Side chains at the interface of a minibinder and an NPC2-like protein

The target is a Niemann-Pick disease type-C2 like protein from Obtectomera, or possibly one domain of it. Its site is a patch of strands and adjoining loops.

Target sequence: MALYSSLLFAAFLGCGLAEFNVVTTRLCREVDASACTVNEVRIDPCVNSRLCHLKKGKNAKVSFDFTPQFSTTKLKTGLFGLKNGAEIPFDALYNADACTLTSCPTEAGKTQTLDFSLHIGKKLPTGNFEFKWKLWNEDNESQMCCYRTNVRLV

Starting minibinder, 93 residues: NIFDRLKELSKELNGPQAKELGKQLFEKQKAEFENDDSLSPAKRARLIESLEKYYQVFLRKHKAAAAEGLEAQRQVFRKWVEIVDLLALFSGQ

Structure prediction before any mutation:
Amino acid sequence: MALYSSLLFAAFLGCGLAEFNVVTTRLCREVDASACTVNEVRIDPCVNSRLCHLKKGKNAKVSFDFTPQFSTTKLKTGLFGLKNGAEIPFDALYNADACTLTSCPTEAGKTQTLDFSLHIGKKLPTGNFEFKWKLWNEDNESQMCCYRTNVRLV
Amino acid sequence: NIFDRLKELSKELNGPQAKELGKQLFEKQKAEFENDDSLSPAKRARLIESLEKYYQVFLRKHKAAAAEGLEAQRQVFRKWVEIVDLLALFSGQ
């Protein structure tokens, strides 16, 4: 009786929490990897870590850990959708103040987390995109963290 | 919609026609952003800058595709049409 109840309880709890996935990322081509490490990116909801399906009209919660090798009080961020060779910015994260989303000042060699809830507009096209996320020092743009991840808007 | 019609028309274009229609699409879309009172000045400037950037990419790729043949030039035109469509759709994001 107790073993049966414990197994059911664990299965029920695991179902509700299992899919805040660590997603597969790639480094951006335009950055010096020594300037910043993107340690881990997590997206909720995301079932397929290699291609997150994001519903139009809903929010996607993004949380990522990064280790800058620079100190700044002026950290900026931008999110871009890549498709057909075009890199198109999201207005919600266009030259935005990242210090509202993560700790500032940054400290060289210290890992910190950025959190953002991204609304996926209903009018965006269905299909596969690559999302590119940039963080940079406003006073020295070569000091940049940048990653790419594949998504499908549904 | 106009973008789907342009892609279908591309099956009948020669290289010079694809280049000229690509220019006309650029000019039309730029005018639409310039005349859209719902856009903030900053957002309008950003969309026009992106449109101009990718028009220059189109011109460069169209020239390069001439060596690969007519279908390659048509594919470059179709990708330009899709980029303009994306910019218009992202203007509401």
């Amino acid at each position: 009786m107790a073993l049966y109840s414990s197994l059911l309880f664990a299965a029920f709890l695991g179902c509700g929490l299992a899919e805040f996935n660590v997603v597969t990322t790639r480094l951006c081509r335009e950055v010096d990897a020594s300037a910043c490490t993107v340690n881990e990116v997590r997206i909720d909801p995301c079932v397929n870590s290699r291609l997150c399906h994001l519903k139009k009209g809903k929010n996607a919660k993004v949380s990522f850990d990064f280790t800058p090798q620079f100190s700044t009080t002026k950290l900026k961020t931008g999110l871009f959708g890549l498709k057909n060779g075009a890199e198109i910015p999201f207005d919600a994260l266009y030259n935005a103040d990242a210090c509202t989303l993560t700790s500032c000042p940054t400290e060289a060699g210290k890992t910190q987390t950025l959190d953002f809830s991204l609304h996926i507009g209903k009018k965006l096209p269905t299909g596969n995109f690559e999302f590119k996320w940039k963080l940079w020092n406003e006073d020295n743009e070569s000091q940049m963290c940048c990653y790419r991840t594949n998504v499908r808007l549904v | 919609n106009i973008f789907d019609r342009l892609k279908e028309l591309s099956k009948e274009l020669n290289g010079p026609q694809a280049k000229e229609l690509g220019k006309q699409l650029f000019e039309k879309q730029k005018a639409e952003f310039e005349n859209d009172d719902s856009l903030s000045p900053a957002k309008r400037a950003r969309l026009i800058e992106s449109l101009e950037k990718y028009y220059q990419v189109f011109l460069r790729k169209h020239k390069a595709a001439a060596a690969e043949g007519l279908e390659a030039q048509r594919q470059v035109f179709r990708k330009w049409v899709e980029i303009v469509d994306l910019l218009a759709l992202f203007s509401g994001q």

The site takes in target residues Gly81 to Ala92, Tyr94, most of His119 to Pro125, and Phe129. Each mutant carries substitutions in the binder and is ranked against the running best, initially the starting design. All structures and outcomes here are computed predictions about the interface, and none is measured.

Binder Gln93, the terminal residue, rests against target Phe90 and Leu124 and hydrogen-bonds to the backbone of His119 and Gly121. Is asparagine in place of Gln93 neutral for predicted binding?

Result: No, it is highly detrimental, and no reliable binding pose emerges. Asparagine keeps the amide but is one carbon shorter, so it probably cannot reach the target backbone.

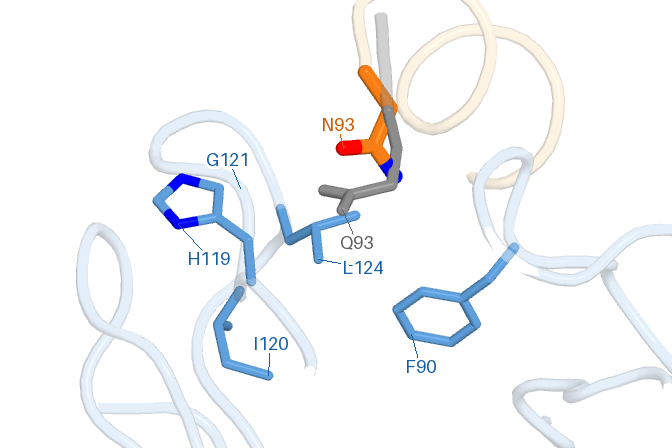
Asparagine (orange) in place of Gln93 (gray), with target Phe90, His119, Gly121 and Leu124 (blue). Dashes in these pictures mark polar contacts in a single prediction; the text counts only contacts that most of the models share.

Binder Arg46 forms a salt bridge with target Asp91 and touches Pro89 and Tyr94, while binder Leu86 meets target Lys83, Ile88, Pro125 and Phe129. Would tyrosine in place of Arg46, with alanine in place of Leu86, be expected to bind less well?

Result: Yes, less well, and the binder's placement is uncertain. Losing the charge pair, the hydrophobic bulk or both could be responsible.

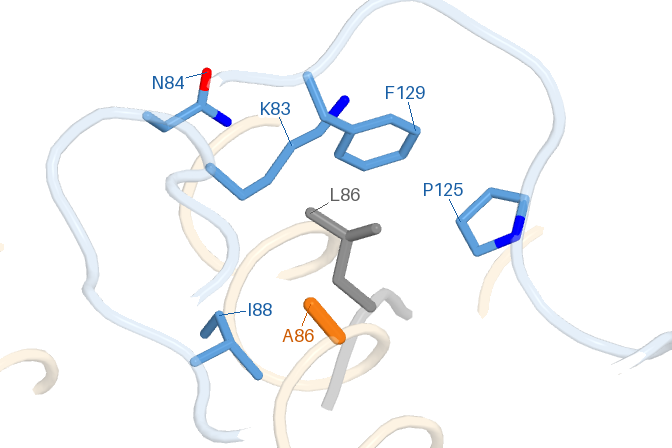
Alanine in place of Leu86, with target Lys83, Ile88, Pro125 and Phe129.

Binder Leu87, on the fourth helix, lies against target Ile88. Is the binder predicted to bind better with isoleucine in place of Leu87?

Result: Yes, better, and this mutant becomes the running best. Isoleucine still meets Ile88, while binder Glu82 loses its hydrogen bond to target Asn84. The contacts do not explain the gain.

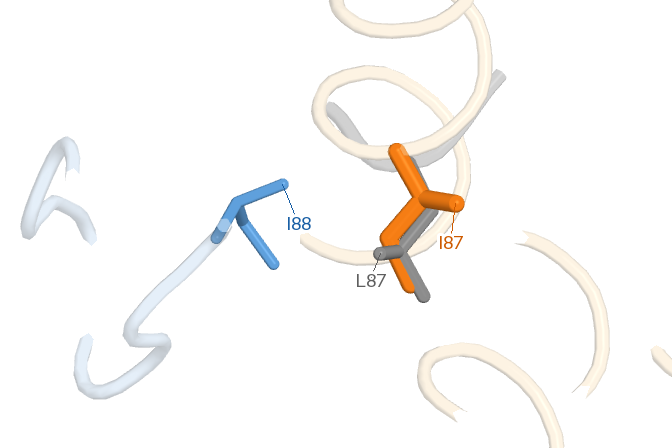
Isoleucine in place of Leu87, with target Ile88.

Binder Tyr54, on the third helix, touches target Ala86 and hydrogen-bonds to the backbone of Glu87. Is predicted binding up, down or flat with valine in place of Tyr54?

Result: Sharply down, with no dependable pose. Valine lacks both the ring's reach and the hydroxyl, which likely secure this target strand.

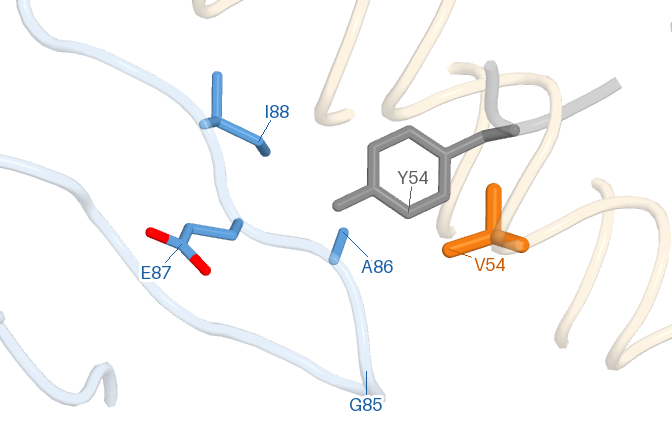
Valine in place of Tyr54, with target Ala86, Glu87 and Ile88.

Binder Leu86 sits among target Lys83, Ile88, Pro125 and Phe129. Is modelled binding diminished by valine in place of Leu86?

Result: Yes, diminished. Valine keeps Lys83 and Ile88 but loses Pro125 and Phe129, suggesting it is too short to span this hydrophobic patch. New contacts from binder Glu82 and Ile83 to target Asn84 do not compensate.

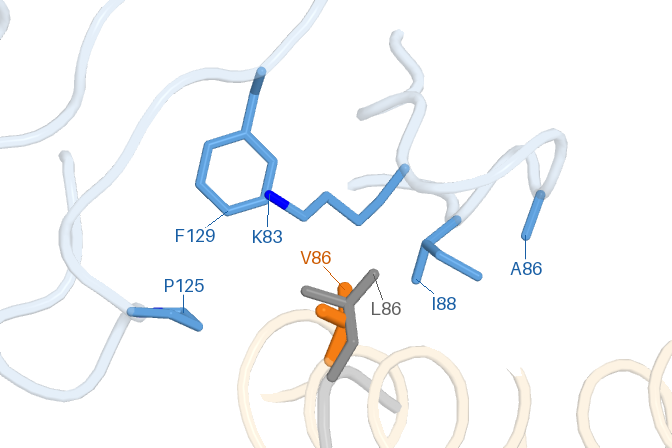
Valine in place of Leu86, with target Lys83, Ile88, Pro125 and Phe129.

In the running best, Gln93 keeps its contacts with target Phe90, His119, Gly121 and Leu124, and its backbone bonds to that of Asp91. Is threonine in place of Gln93 neutral for computed binding?

Result: No, it is detrimental. Only the Leu124 contact survives. Threonine is polar, but apparently too short to supply the same hydrogen bonds.

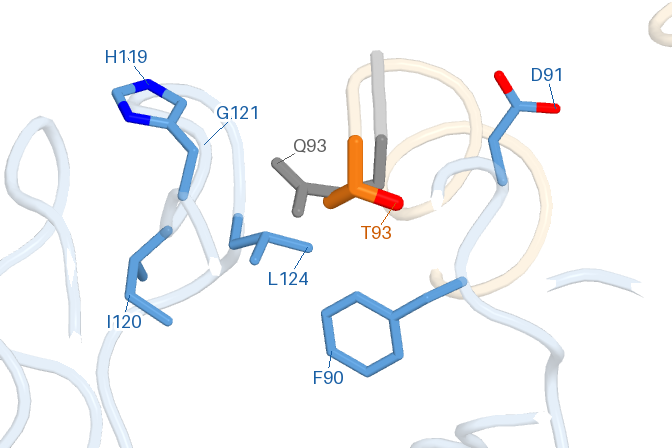
Threonine in place of Gln93, with target Phe90, Asp91, His119, Gly121 and Leu124.

Binder Gln93 has both nonpolar partners, target Phe90 and Leu124, and polar ones in the target backbone. Would a mutant with leucine in place of Gln93 be expected to bind less well?

Result: Yes, far less well, and it cannot be placed reliably. Leucine's side chain forms no hydrogen bonds, so hydrophobic contact alone seems insufficient here.

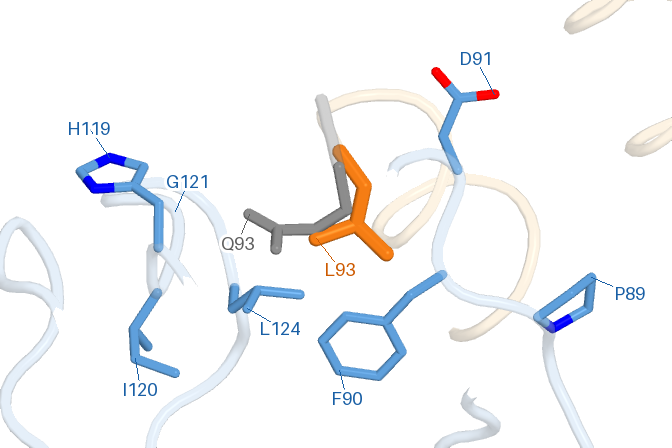
Leucine in place of Gln93, with target Phe90, His119, Gly121 and Leu124.

Binder Ile87 touches target Ile88, and binder Phe90 meets target Ile88, Phe90, Leu124 and Phe129. Is predicted binding better with methionine in place of both Ile87 and Phe90?

Result: Yes, better, and both substitutions carry forward. Met87 keeps target Ile88, and Met90 meets target Gly81, Ile88 and Phe90. Binder Lys79 and Glu82 gain hydrogen bonds to target Asn84, though binder Leu86 loses target Phe129. Flexible side chains may settle better around Ile88, but neither substitution can be credited alone.

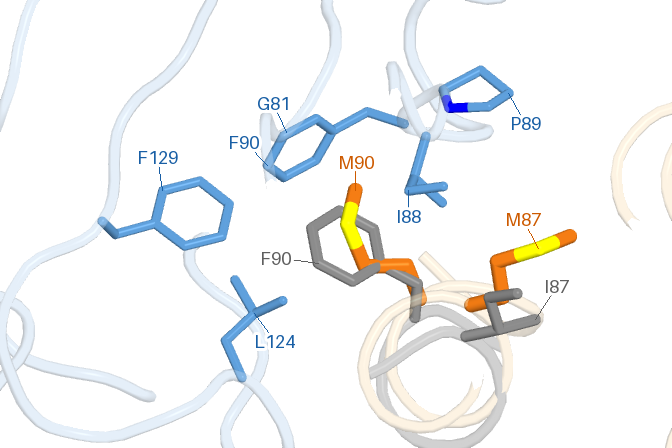
Methionine in place of both Ile87 and Phe90, with target Gly81, Ile88, Phe90, Leu124 and Phe129.

With the methionines present, binder Tyr54 still engages target Ala86 and the Glu87 backbone. Is computed binding now up, down or flat with valine in place of Tyr54?

Result: Far down again, without a trustworthy pose. The altered fourth helix apparently does not relieve the need for tyrosine.

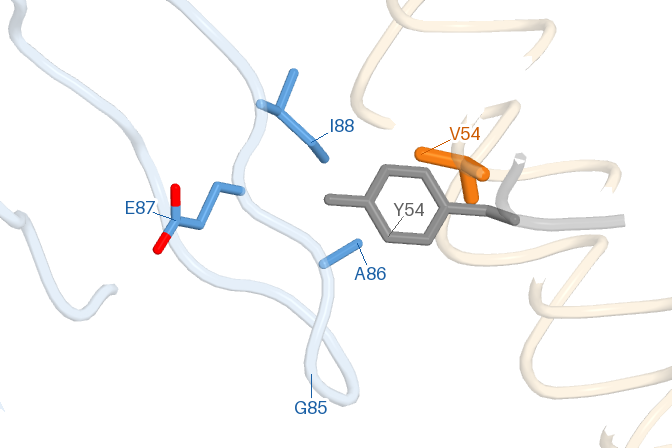
Valine in place of Tyr54, with target Gly85, Ala86, Glu87 and Ile88.

Binder Glu82 touches target Lys83 and hydrogen-bonds to Asn84, while binder Leu89 leans on target Lys123 and Pro125. Is predicted binding diminished by histidine in place of Glu82 together with methionine in place of Leu89?

Result: Yes, greatly, and the pose is unresolved. Losing a negative charge beside Lys83 or crowding the Pro125 loop might be the cause, but the effects cannot be separated.

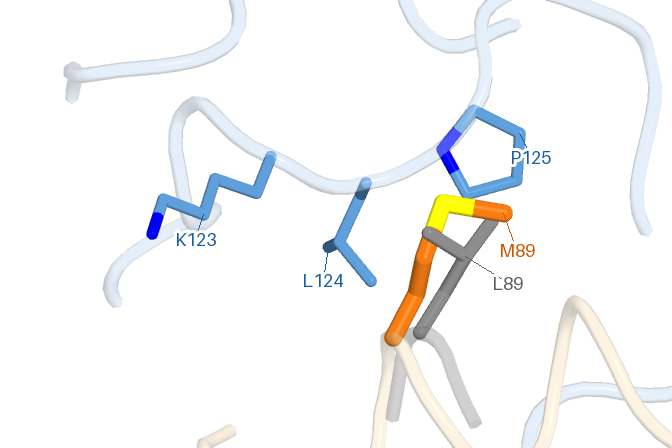
Methionine in place of Leu89, with target Lys123, Leu124 and Pro125.

Binder Tyr54 contacts target Ala86 and Glu87, and binder Glu82 contacts target Lys83 and Asn84. Is histidine in place of Tyr54, with tyrosine in place of Glu82, neutral for modelled binding?

Result: No, it is severely detrimental, leaving no credible pose. Both substitutions alter hydrogen-bonding groups along the same stretch of target, so either could contribute.

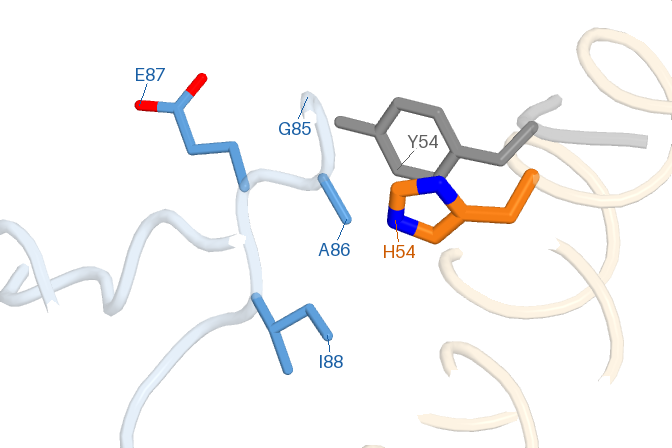
Histidine in place of Tyr54, with target Ala86, Glu87 and Ile88.

Binder Tyr54 reaches target Ala86 and the Glu87 backbone in the running best. Would a mutant with only histidine in place of Tyr54 be expected to bind less well?

Result: Yes, far less well, again with uncertain placement. This substitution is damaging by itself. Although aromatic and polar, histidine probably falls short of where the tyrosine hydroxyl sits.

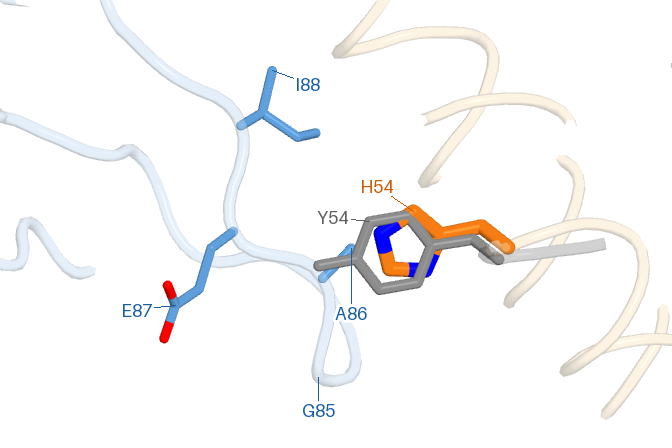
Histidine in place of Tyr54, with target Gly85, Ala86, Glu87 and Ile88.

Binder Leu89 faces a target loop, touching Lys123 and Pro125. Is the binder predicted to bind better with glycine in place of Leu89?

Result: Yes, far better, making this the running best. Glycine only grazes target Lys123 and Leu124. Binder Asp85, Leu86 and Met90 gain target Pro125, Phe129 and Pro89 respectively, while binder Ile83 loses target Lys83 and Met90 loses target Gly81. Removing the side chain may let the helix settle closer to the loop.

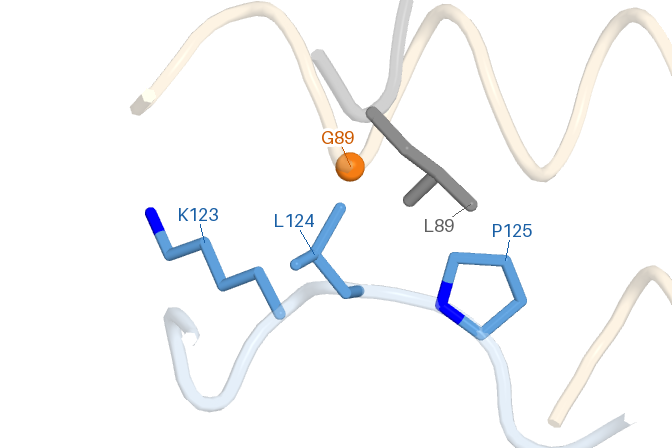
Glycine in place of Leu89, with target Lys123, Leu124 and Pro125.

Binder Lys79 touches target Asn84 and hydrogen-bonds to it through the binder backbone. Is predicted binding up, down or flat with arginine in place of Lys79?

Result: About flat, so lysine stays. Arginine keeps those contacts and adds a side-chain bond to Asn84, while binder Gln93 loses its backbone bond to target Asp91. These changes may cancel, or simply matter little.

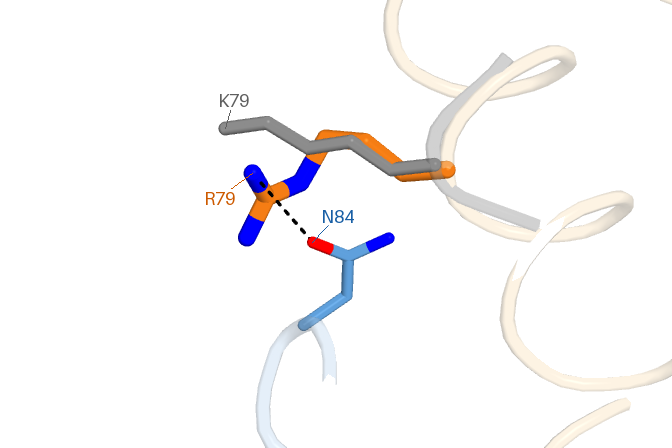
Arginine in place of Lys79, with target Asn84.

Binder Glu82 contacts target Lys83 and Asn84. Binder Gln93 touches target Phe90 and Leu124 and bonds to the backbone at Asp91, Ala92, His119 and Gly121. Is computed binding diminished by proline in place of Glu82 with methionine in place of Gln93?

Result: Yes, diminished. Pro82 keeps target Lys83, and Met93 keeps target Phe90 and Leu124, but both positions lose their hydrogen bonds. That loss is a plausible cause, and proline may also strain the helix.

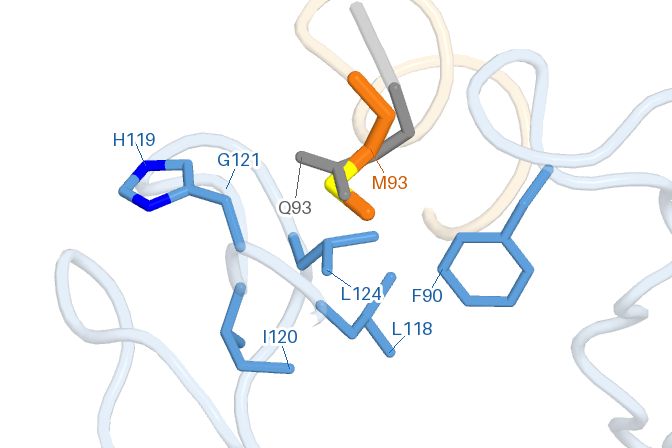
Methionine in place of Gln93, with target Phe90, His119, Gly121 and Leu124.

Binder Lys79, on the fourth helix, has target Asn84 as its partner. Is leucine in place of Lys79 neutral for predicted binding?

Result: Yes, essentially neutral, and the running best stands. Leucine preserves the packing and the backbone hydrogen bond, which suggests that charge is dispensable here.

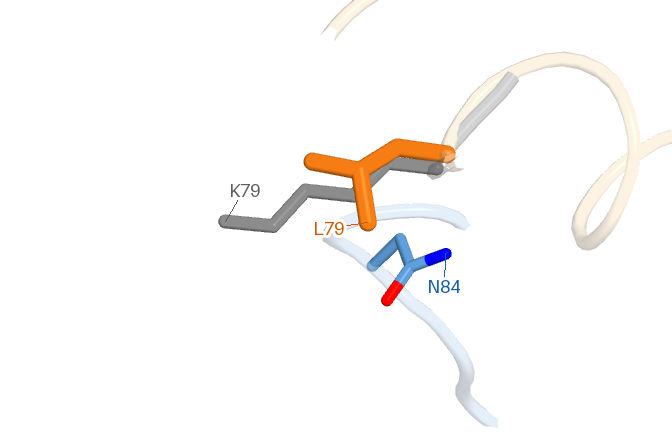
Leucine in place of Lys79, with target Asn84.

Binder Leu86 now nestles against target Ile88, Pro125 and Phe129. Would a mutant with phenylalanine in place of Leu86 be expected to bind less well?

Result: No, about as well, and leucine stays. The ring keeps target Ile88 and Phe129, loses Pro125 and adds Gly81, Leu82, Lys83 and Leu124. Binder Tyr54, Met90 and Gln93 give up some contact, perhaps offsetting the wider reach.

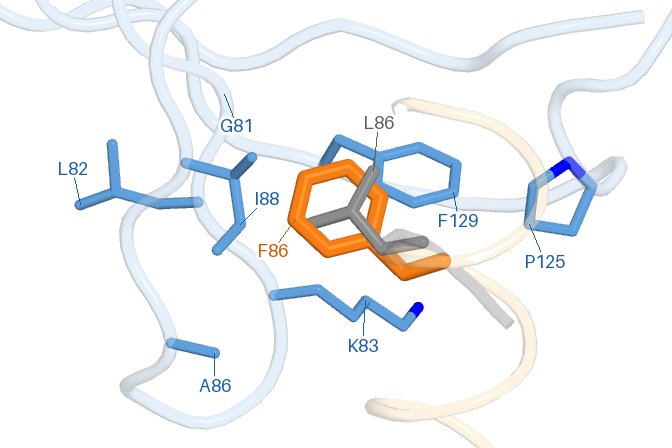
Phenylalanine in place of Leu86, with target Gly81, Leu82, Lys83, Ile88, Pro125 and Phe129.

The best design overall has methionine in place of Leu87, glycine in place of Leu89 and methionine in place of Phe90. It is predicted to bind far better than the starting design, with a confidently modelled interface.

Final sequence: NIFDRLKELSKELNGPQAKELGKQLFEKQKAEFENDDSLSPAKRARLIESLEKYYQVFLRKHKAAAAEGLEAQRQVFRKWVEIVDLMAGMSGQ

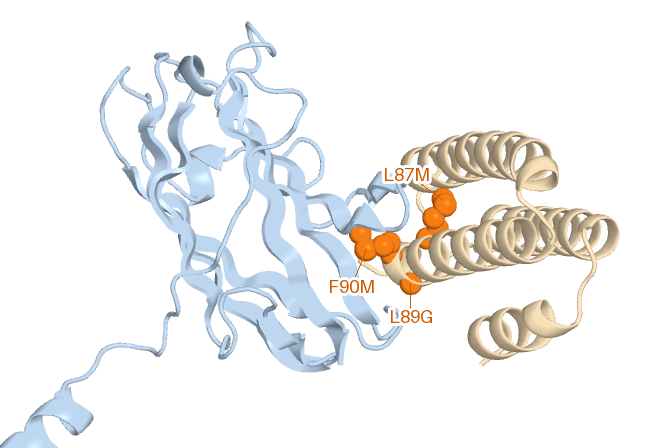
The final complex, with the target pale blue, the binder pale orange and side chains that differ from the start as orange spheres.

Against this target, the predictions favor a hydrophobic helix face flanked by polar side chains long enough to reach the target backbone. Binder Tyr54 serves target Glu87, and binder Gln93 serves target His119 and Gly121; every replacement tried at either position fares worse. Around target Ile88, they favor leucine or phenylalanine at binder position 86 and methionines at 87 and 90, tested only as a pair. Glycine is preferred at binder position 89, opposite the target's Pro125 loop, while position 79 accepts lysine, arginine or leucine.

Binder Arg46, paired with target Asp91, and binder Glu82, bonded to target Asn84, seem worth keeping, though neither is changed in isolation. The predictions discourage shortening binder positions 54, 86 or 93, making 93 nonpolar, and keeping a bulky side chain at 89.